The target is small ribosomal subunit protein bS20, from Bacilli.

Target sequence: MANSKQAIKRIRQNEAVSAQNTTQKSAMRTAMKKAEAAIANNDDNAQELLKDAIQKLDKAANKGLIHKNTVARQKSRLTKKAQ

Starting nanobody, numbered sequentially along the chain: QVQLVESGGGMVQPGGSLRLSCAASGFTLDLYTTSWVRRAPGKGPEWVSTIGLLGAGTNYADSVKGRFTISRDNAKNTLYLQMNSLKPEDTALYYCAARFARRPSPHWGQGTQVTVSS

Here is the predicted structure of the unmutated complex.
Amino acid sequence: MANSKQAIKRIRQNEAVSAQNTTQKSAMRTAMKKAEAAIANNDDNAQELLKDAIQKLDKAANKGLIHKNTVARQKSRLTKKAQ
Amino acid sequence: QVQLVESGGGMVQPGGSLRLSCAASGFTLDLYTTSWVRRAPGKGPEWVSTIGLLGAGTNYADSVKGRFTISRDNAKNTLYLQMNSLKPEDTALYYCAARFARRPSPHWGQGTQVTVSS
């Protein structure tokens, strides 16, 4: 052991990181859905929502939360909807 | 208020190079799909190249692949077309356009003339 206090601290740190990653991926998926809906509805804010979704996808790739190939595919799908 | 202004056209000999610019004002060019289109004398419009919004990729007409390069400088809000190895058939009035999705009114510039002749 590290003593039991150190072991508990490591468990809590791992849980906090996992919760942050889950929240970030959920926010990314929400941003993607908002952008898709705004493009489909021809909303005035569609371009800003698309920019936000692309930024969240890039951040997720940089943190290793999502494979870069998946991010590239999703960015291509989203931008194609705006073409 | 919204404006696209092309520049950089001129006369060049075959094999020469030109760089066209398209400066945008009143809107952010990176948030649009942007294209170069040309109209040769007596002909209809011909699509040349497109650069996608927000880091999306580029596409070229077969007639210009390997010779022309589209790019965008977001800090200058300007679209470019680098034209190398120019041919007489590249002679045309070159326009830039900006569009988003299926909105009905793309933004267009006034055009800049490119003339390639001996």
């Amino acid at each position: 052991m590290a003593n039991s206090k150190q072991a508990i601290k490591r468990i809590r740190q791992n849980e906090a990181v996992s919760a942050q990653n889950t929240t970030q991926k959920s926010a990314m998926r929400t941003a993607m859905k908002k952008a898709e809906a705004a493009i489909a509805n021809n909303d005035d804010n569609a371009q800003e929502l698309l920019k936000d979704a692309i930024q969240k996808l890039d951040k997720a790739a940089n943190k290793g939360l999502i494979h870069k190939n998946t991010v590239a595919r999703q960015k291509s799908r989203l931008t194609k909807k705006a073409q | 208020q919204v404006q696209l202004v092309e520049s950089g056209g001129g006369m060049v000999q075959p094999g020469g190079s030109l760089r066209l610019s398209c400066a945008a004002s009143g809107f952010t060019l990176d948030l649009y799909t942007t294209s170069w289109v040309r109209r040769a004398p007596g002909k209809g419009p011909e699509w040349v190249s497109t650069i996608g919004l927000l880091g999306a990729g580029t596409n070229y007409a077969d007639s210009v692949k390997g010779r022309f390069t589209i790019s965008r400088d977001n800090a200058k809000n300007t679209l470019y077309l680098q034209m190398n190895s120019l041919k007489p058939e590249d002679t045309a009035l070159y326009y830039c356009a900006a569009r988003f999705a299926r909105r009905p009114s793309p933004h267009w510039g006034q055009g800049t003339q490119v003339t390639v002749s001996s």

All structures and binding effects described here are computed, and none has been measured.

## Step 1: L53M+L54F

Can you tell whether L53M+L54F, in the binder's CDR2, improves or worsens predicted binding?

Result: It improves it, and this variant becomes the current lead. Binder L54 rests against target L50 and K51, whereas F54 reaches I54, K75 and L78. Binder M53 keeps the leucine's contacts with target T79 and A82 but leaves L50. The aromatic ring may cover this largely nonpolar helical surface better, though either mutation could be responsible.

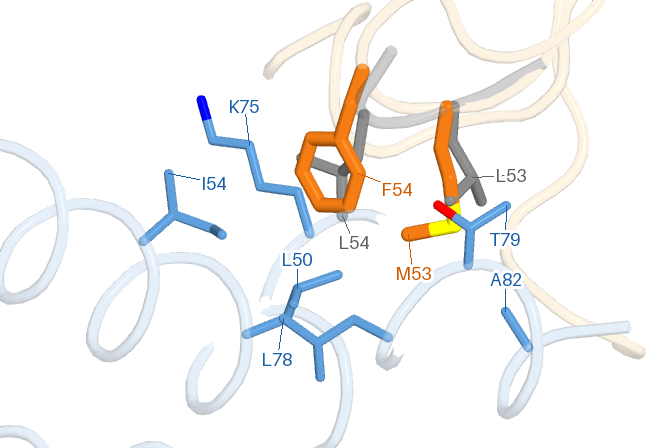
L53M+L54F, with the old binder laid onto the new pose, old side chains in gray, new ones in orange, and target L50, I54, K75, L78 and T79 in blue. Only one of the repeated predictions is pictured each time, with dashes for its possible hydrogen bonds; the text goes by what most predictions agree on, which may be fewer bonds.

## Step 2: A101V+R102I

How does A101V+R102I, in CDR3, affect the computed thermodynamic favourability of binding?

Result: It goes down sharply, so the current lead stays. In the lead, binder A101 touches target A82, while R102 hydrogen-bonds to the target backbone at I39, A40, K81 and Q83. The variant has no reliable pose to inspect. An isoleucine side chain cannot make those bonds, which may explain the loss.

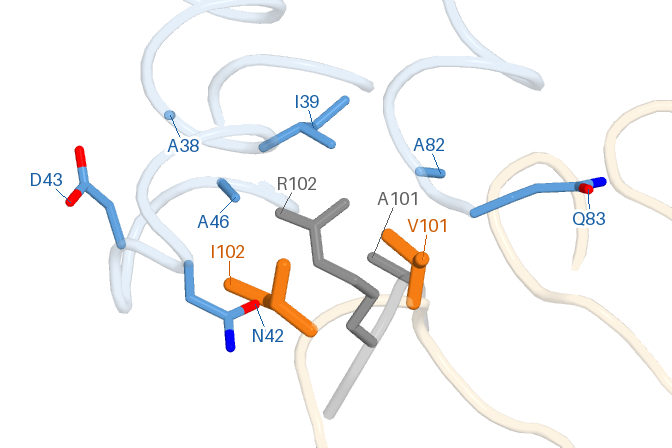
A101V+R102I laid onto the earlier pose, near target I39, A82 and Q83.

## Step 3: F100L+R102H

Is F100L+R102H, also in CDR3, a predicted upgrade?

Result: No, a large downgrade, and it is dropped. Binder F100 lies against target A46, Q47 and L50 in the lead, but the variant cannot be placed with confidence. Leucine offers less surface than phenylalanine, and histidine lacks arginine's reach, so both mutations may contribute.

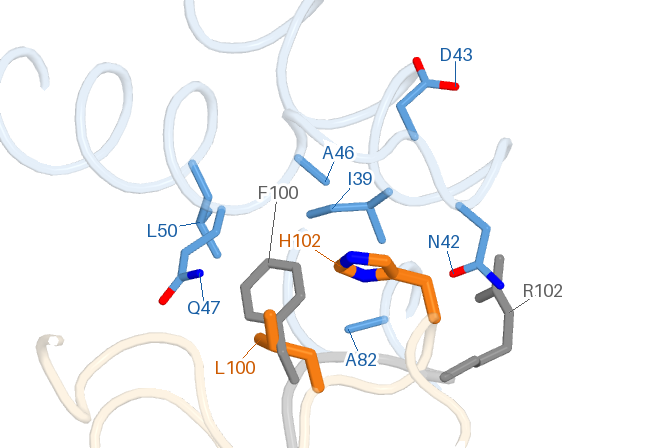
F100L+R102H laid onto the earlier pose, near target I39, A46, Q47 and L50.

## Step 4: T28I+Y32W

Does T28I+Y32W, in CDR1, improve or worsen modelled binding?

Result: It improves it, and both mutations join the current lead. Binder T28 only grazes target K51, while I28 settles against it, plausibly along the lysine's hydrocarbon stem. Binder W32 touches and hydrogen-bonds to target Q47, as the tyrosine does. The clearer contact change is at 28, but neither mutation is tested alone.

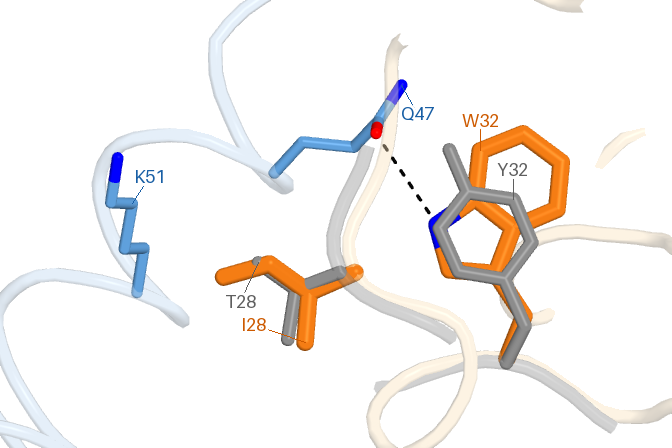
T28I+Y32W beside target Q47 and K51.

## Step 5: W32Y+M53F

What happens to the predicted favourability of binding with W32Y+M53F, spanning CDR1 and CDR2?

Result: It falls steeply, and the lead is unchanged. Binder W32 bonds to target Q47 and M53 touches target T79 in the lead, while the variant finds no dependable pose. Since earlier designs accommodate Y32, suspicion falls on F53, whose rigid ring may not fit where flexible methionine does.

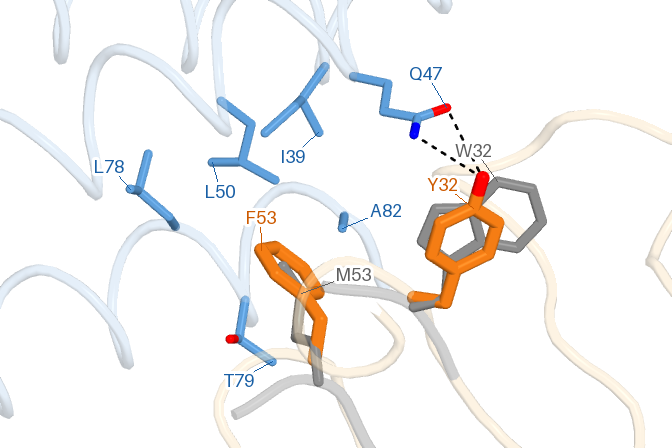
W32Y+M53F with target Q47, L50, L78 and T79.

## Step 6: W32F+F54W+F100V

Is W32F+F54W+F100V, which alters every CDR, an upgrade in the prediction?

Result: No, a severe downgrade, so it is set aside. Its placement is uncertain, leaving only chemistry as a guide. Binder F32 has no side-chain donor for target Q47, W54 may be too bulky beside target I54 and L78, and V100 offers much less surface to target A46 and L50.

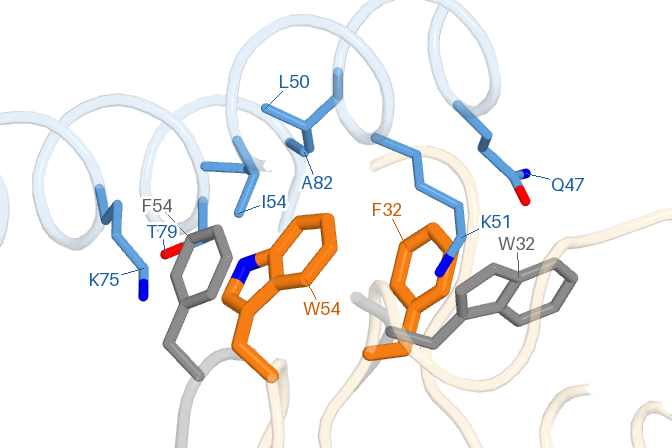
W32F and F54W with target Q47, L50, I54 and K75.

## Step 7: R102M+R103N

Would you expect R102M+R103N, in CDR3, to improve or worsen binding?

Result: It greatly worsens predicted binding, and the arginines stay. In the lead, binder R102 and R103 hydrogen-bond to the target backbone at A40 and D44, respectively. No convincing pose emerges without them. Methionine's side chain cannot donate such a bond, and asparagine may be too short.

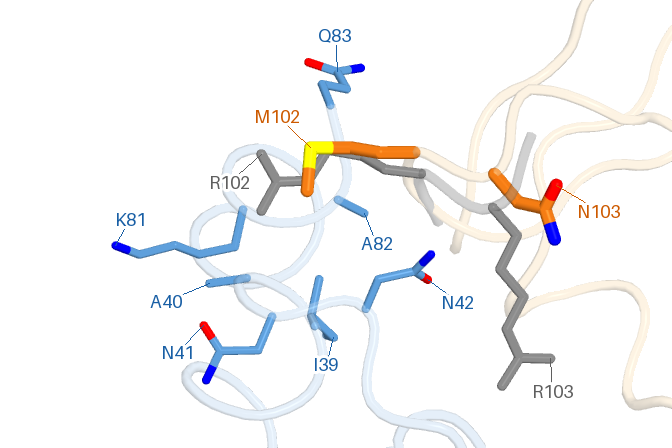
R102M+R103N near target A40, N42, A82 and Q83.

## Step 8: W32Y+T34L+F54L

How is the computed favourability of binding affected by W32Y+T34L+F54L, in CDR1 and CDR2?

Result: It drops a long way, and the lead holds. The variant has no trustworthy pose. Reverting binder positions 32 and 54 may weaken the packing at target Q47 and around I54, K75 and L78. Binder T34 makes no consistent target contact, so any effect of leucine there could be indirect.

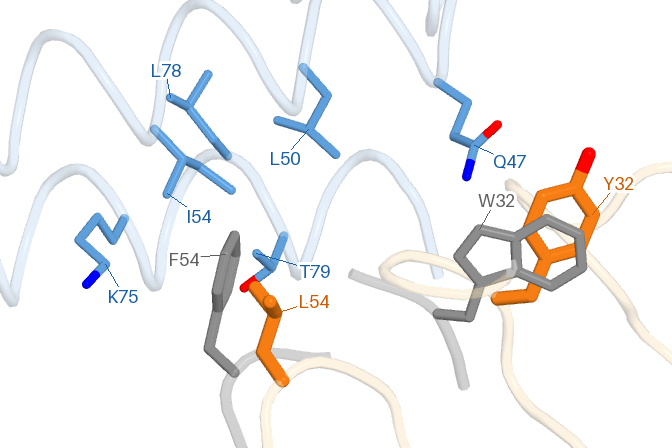
W32Y and F54L with target Q47, I54, K75 and L78.

## Step 9: F54W+F100Q

Does F54W+F100Q, in CDR2 and CDR3, count as a predicted upgrade?

Result: No, a major downgrade, and both phenylalanines remain. The variant's contacts cannot be read reliably. Binder Q100 would bring a polar group to target A46 and L50, and W54 may crowd its site. As in step 6, both positions change together, so their effects cannot be separated.

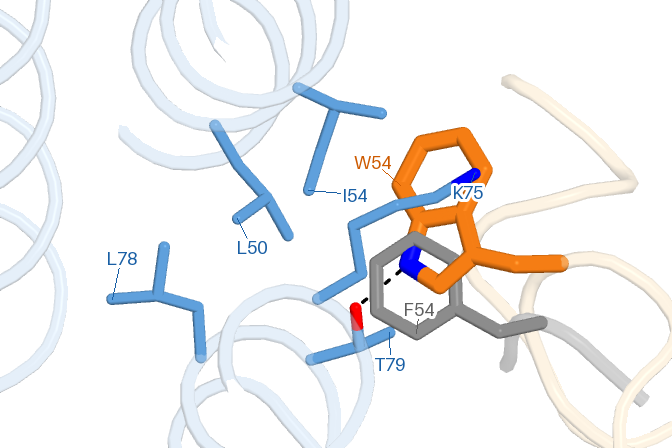
F54W among target I54, K75, L78 and T79.

## Step 10: I28T+M53F+F54L

Is modelled binding better or worse with I28T+M53F+F54L, in CDR1 and CDR2?

Result: Much worse, so nothing carries forward. The reversions remove the binder side chains that meet target K51 and the I54, K75 and L78 patch. F53 again appears in a variant with no settled pose, which suggests a poor fit without proving it.

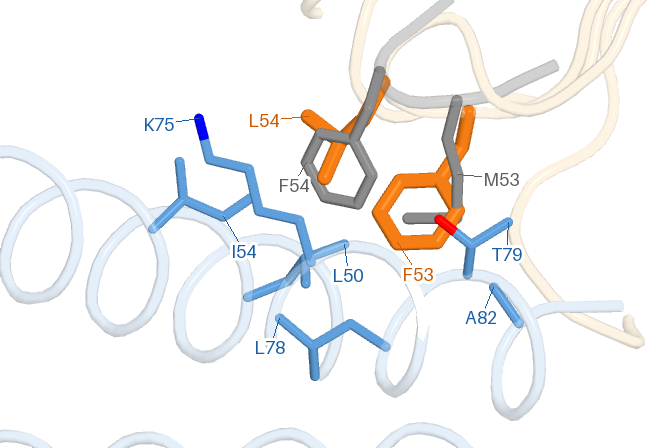
M53F and F54L with target L50, I54, L78 and T79.

## Step 11: F27L+L31F+T58I

Which way does F27L+L31F+T58I, in CDR1 and CDR2, move the predicted favourability of binding?

Result: It goes up, and this becomes the current lead. Binder F31 keeps the leucine's contacts with target L50 and K51 and adds I54. Binder position 27 still only brushes target Q47, and 58 still has no steady contact. Nearby, binder I28 gains packing and a backbone hydrogen bond with target Q47, and M53 reaches target L50. Broader coverage by F31 is a plausible cause, though it is not isolated.

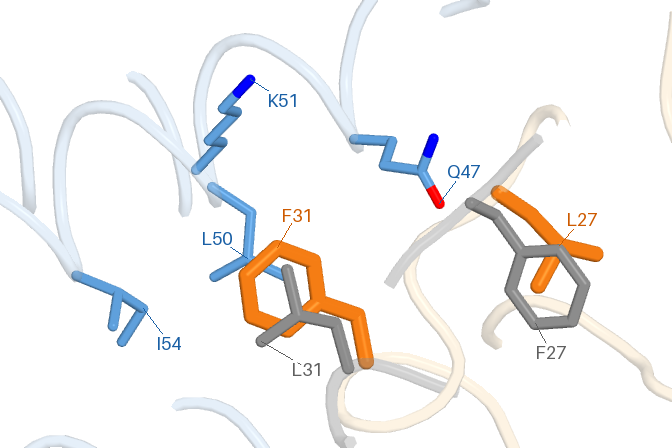
F27L and L31F with target Q47, L50, K51 and I54.

## Step 12: W32A+F54M+A101M

Is W32A+F54M+A101M, with a mutation in each CDR, a computed upgrade?

Result: No, a large downgrade, and the lead stands. Binder A32 loses the tryptophan's hold on target Q47, and M54 keeps target I54 and K75 but loses L78. Binder M101 adds target I39 and A46 to its contact with A82, which apparently cannot make up for the missing rings.

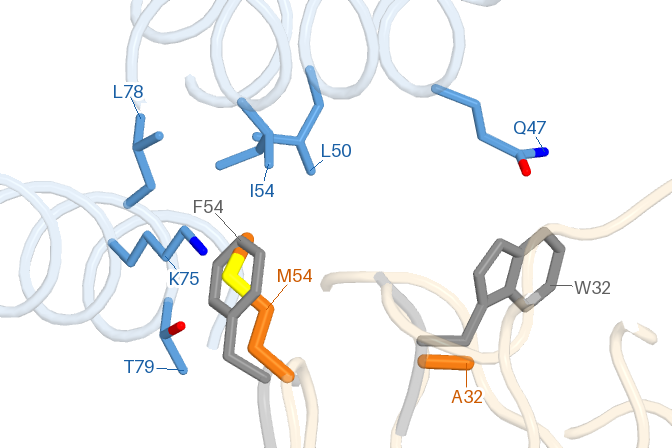
W32A and F54M with target Q47, I54, K75 and L78.

## Step 13: A101T+R102Q

Can you tell whether A101T+R102Q, in CDR3, helps or harms predicted binding?

Result: It harms it, and the pair is dropped. Binder T101 keeps target A82, touches I39 and hydrogen-bonds to N42. Binder Q102 retains target Q83 and adds a backbone bond with A82, but loses the arginine's bond to A40. That loss, or the missing charge, may outweigh the new contacts.

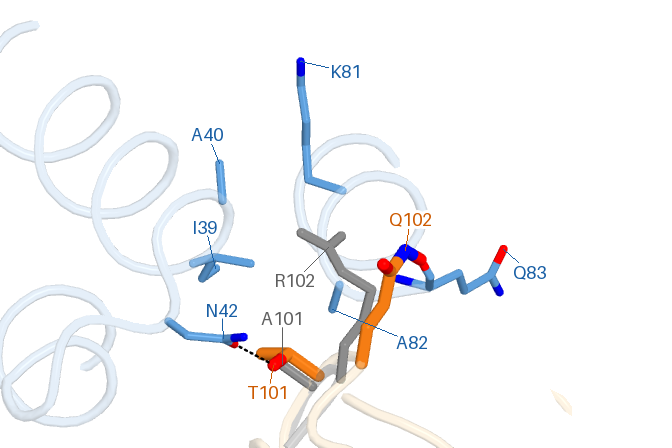
A101T+R102Q with target I39, A40, N42, A82 and Q83.

## Step 14: F31V+R102V

How does the modelled favourability of binding respond to F31V+R102V, in CDR1 and CDR3?

Result: It goes down heavily, leaving the lead in place. No pose is credible enough to examine. Valine is probably too small to span target L50, K51 and I54 as binder F31 does, and it cannot replace the arginine's bonds to target A40 and Q83.

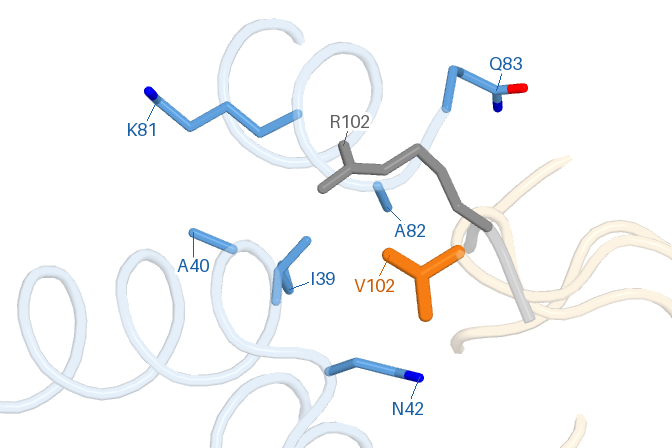
R102V near target A40, K81, A82 and Q83.

## Step 15: F31L+A101P

Is F31L+A101P, in the same loops, expected to be an upgrade?

Result: No, a predicted downgrade, so it is not kept. Binder L31 holds target L50 and K51 but gives up I54, consistent with step 11. Binder P101 still touches target A82, while M53 loses target L50 and L78. Thinner packing may be the cause, although proline could also alter the loop.

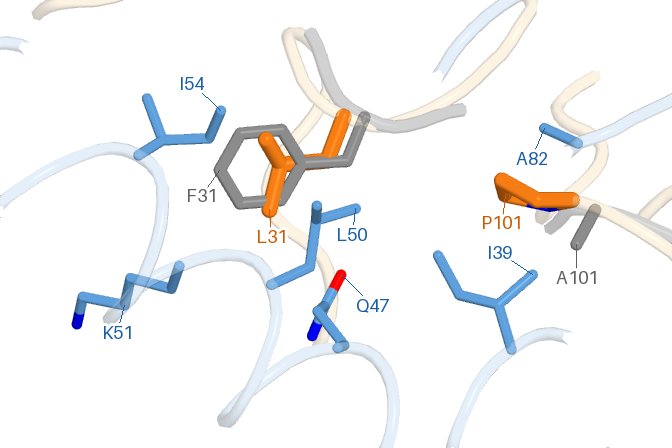
F31L+A101P with target L50, K51, I54 and A82.

## Step 16: F31Y+F54T

Does F31Y+F54T, in CDR1 and CDR2, improve or worsen computed binding?

Result: It worsens it greatly, and the lead is retained. Both binder phenylalanines meet target I54 in the lead, whereas the variant has no clear placement. Each mutation brings a hydroxyl toward a mostly nonpolar patch, and threonine also removes bulk, so either could be costly.

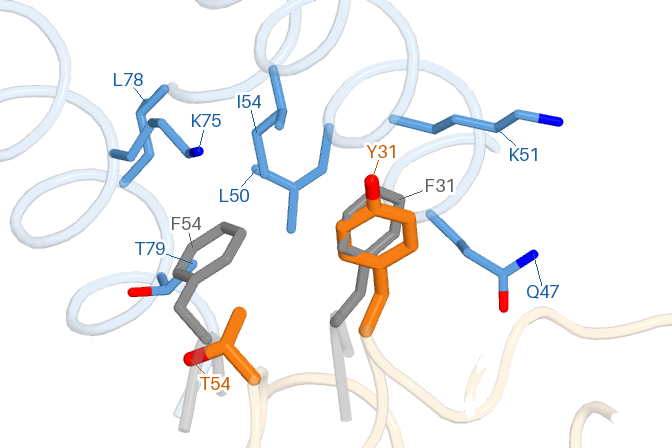
F31Y+F54T with target L50, K51, I54, K75 and L78.

## What the target favours

The best design is the lead from step 11, predicted to bind far better than the start. It carries F27L+T28I+L31F+Y32W+L53M+L54F+T58I.

Final sequence: QVQLVESGGGMVQPGGSLRLSCAASGLILDFWTTSWVRRAPGKGPEWVSTIGMFGAGINYADSVKGRFTISRDNAKNTLYLQMNSLKPEDTALYYCAARFARRPSPHWGQGTQVTVSS

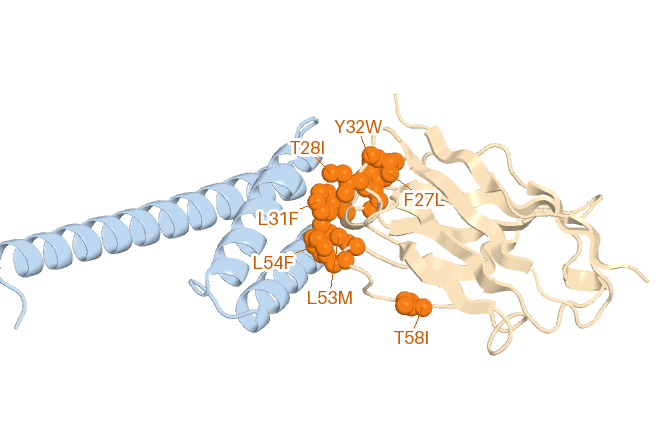
The final complex, with the target pale blue, the binder pale orange and side chains that differ from the start as orange spheres.

The predictions favour broad hydrophobic coverage of the target's helices. Phenylalanines suit binder positions 31, 54 and 100, together covering target A46, Q47, L50, K51, I54, K75 and L78. A flexible methionine at binder 53 fits against target L50, L78 and T79, while binder I28 and W32 combine packing with hydrogen bonds at target Q47.

In CDR3, they favour a small alanine at 101 against target A82, followed by arginines at 102 and 103 that reach the target backbone at A40, Q83 and D43.

They disfavour replacing those arginines, shrinking the contacting aromatics or making the phenylalanines polar, and placing phenylalanine at binder 53 or tryptophan at 54. Because every step combines mutations, these preferences for individual positions remain inferences.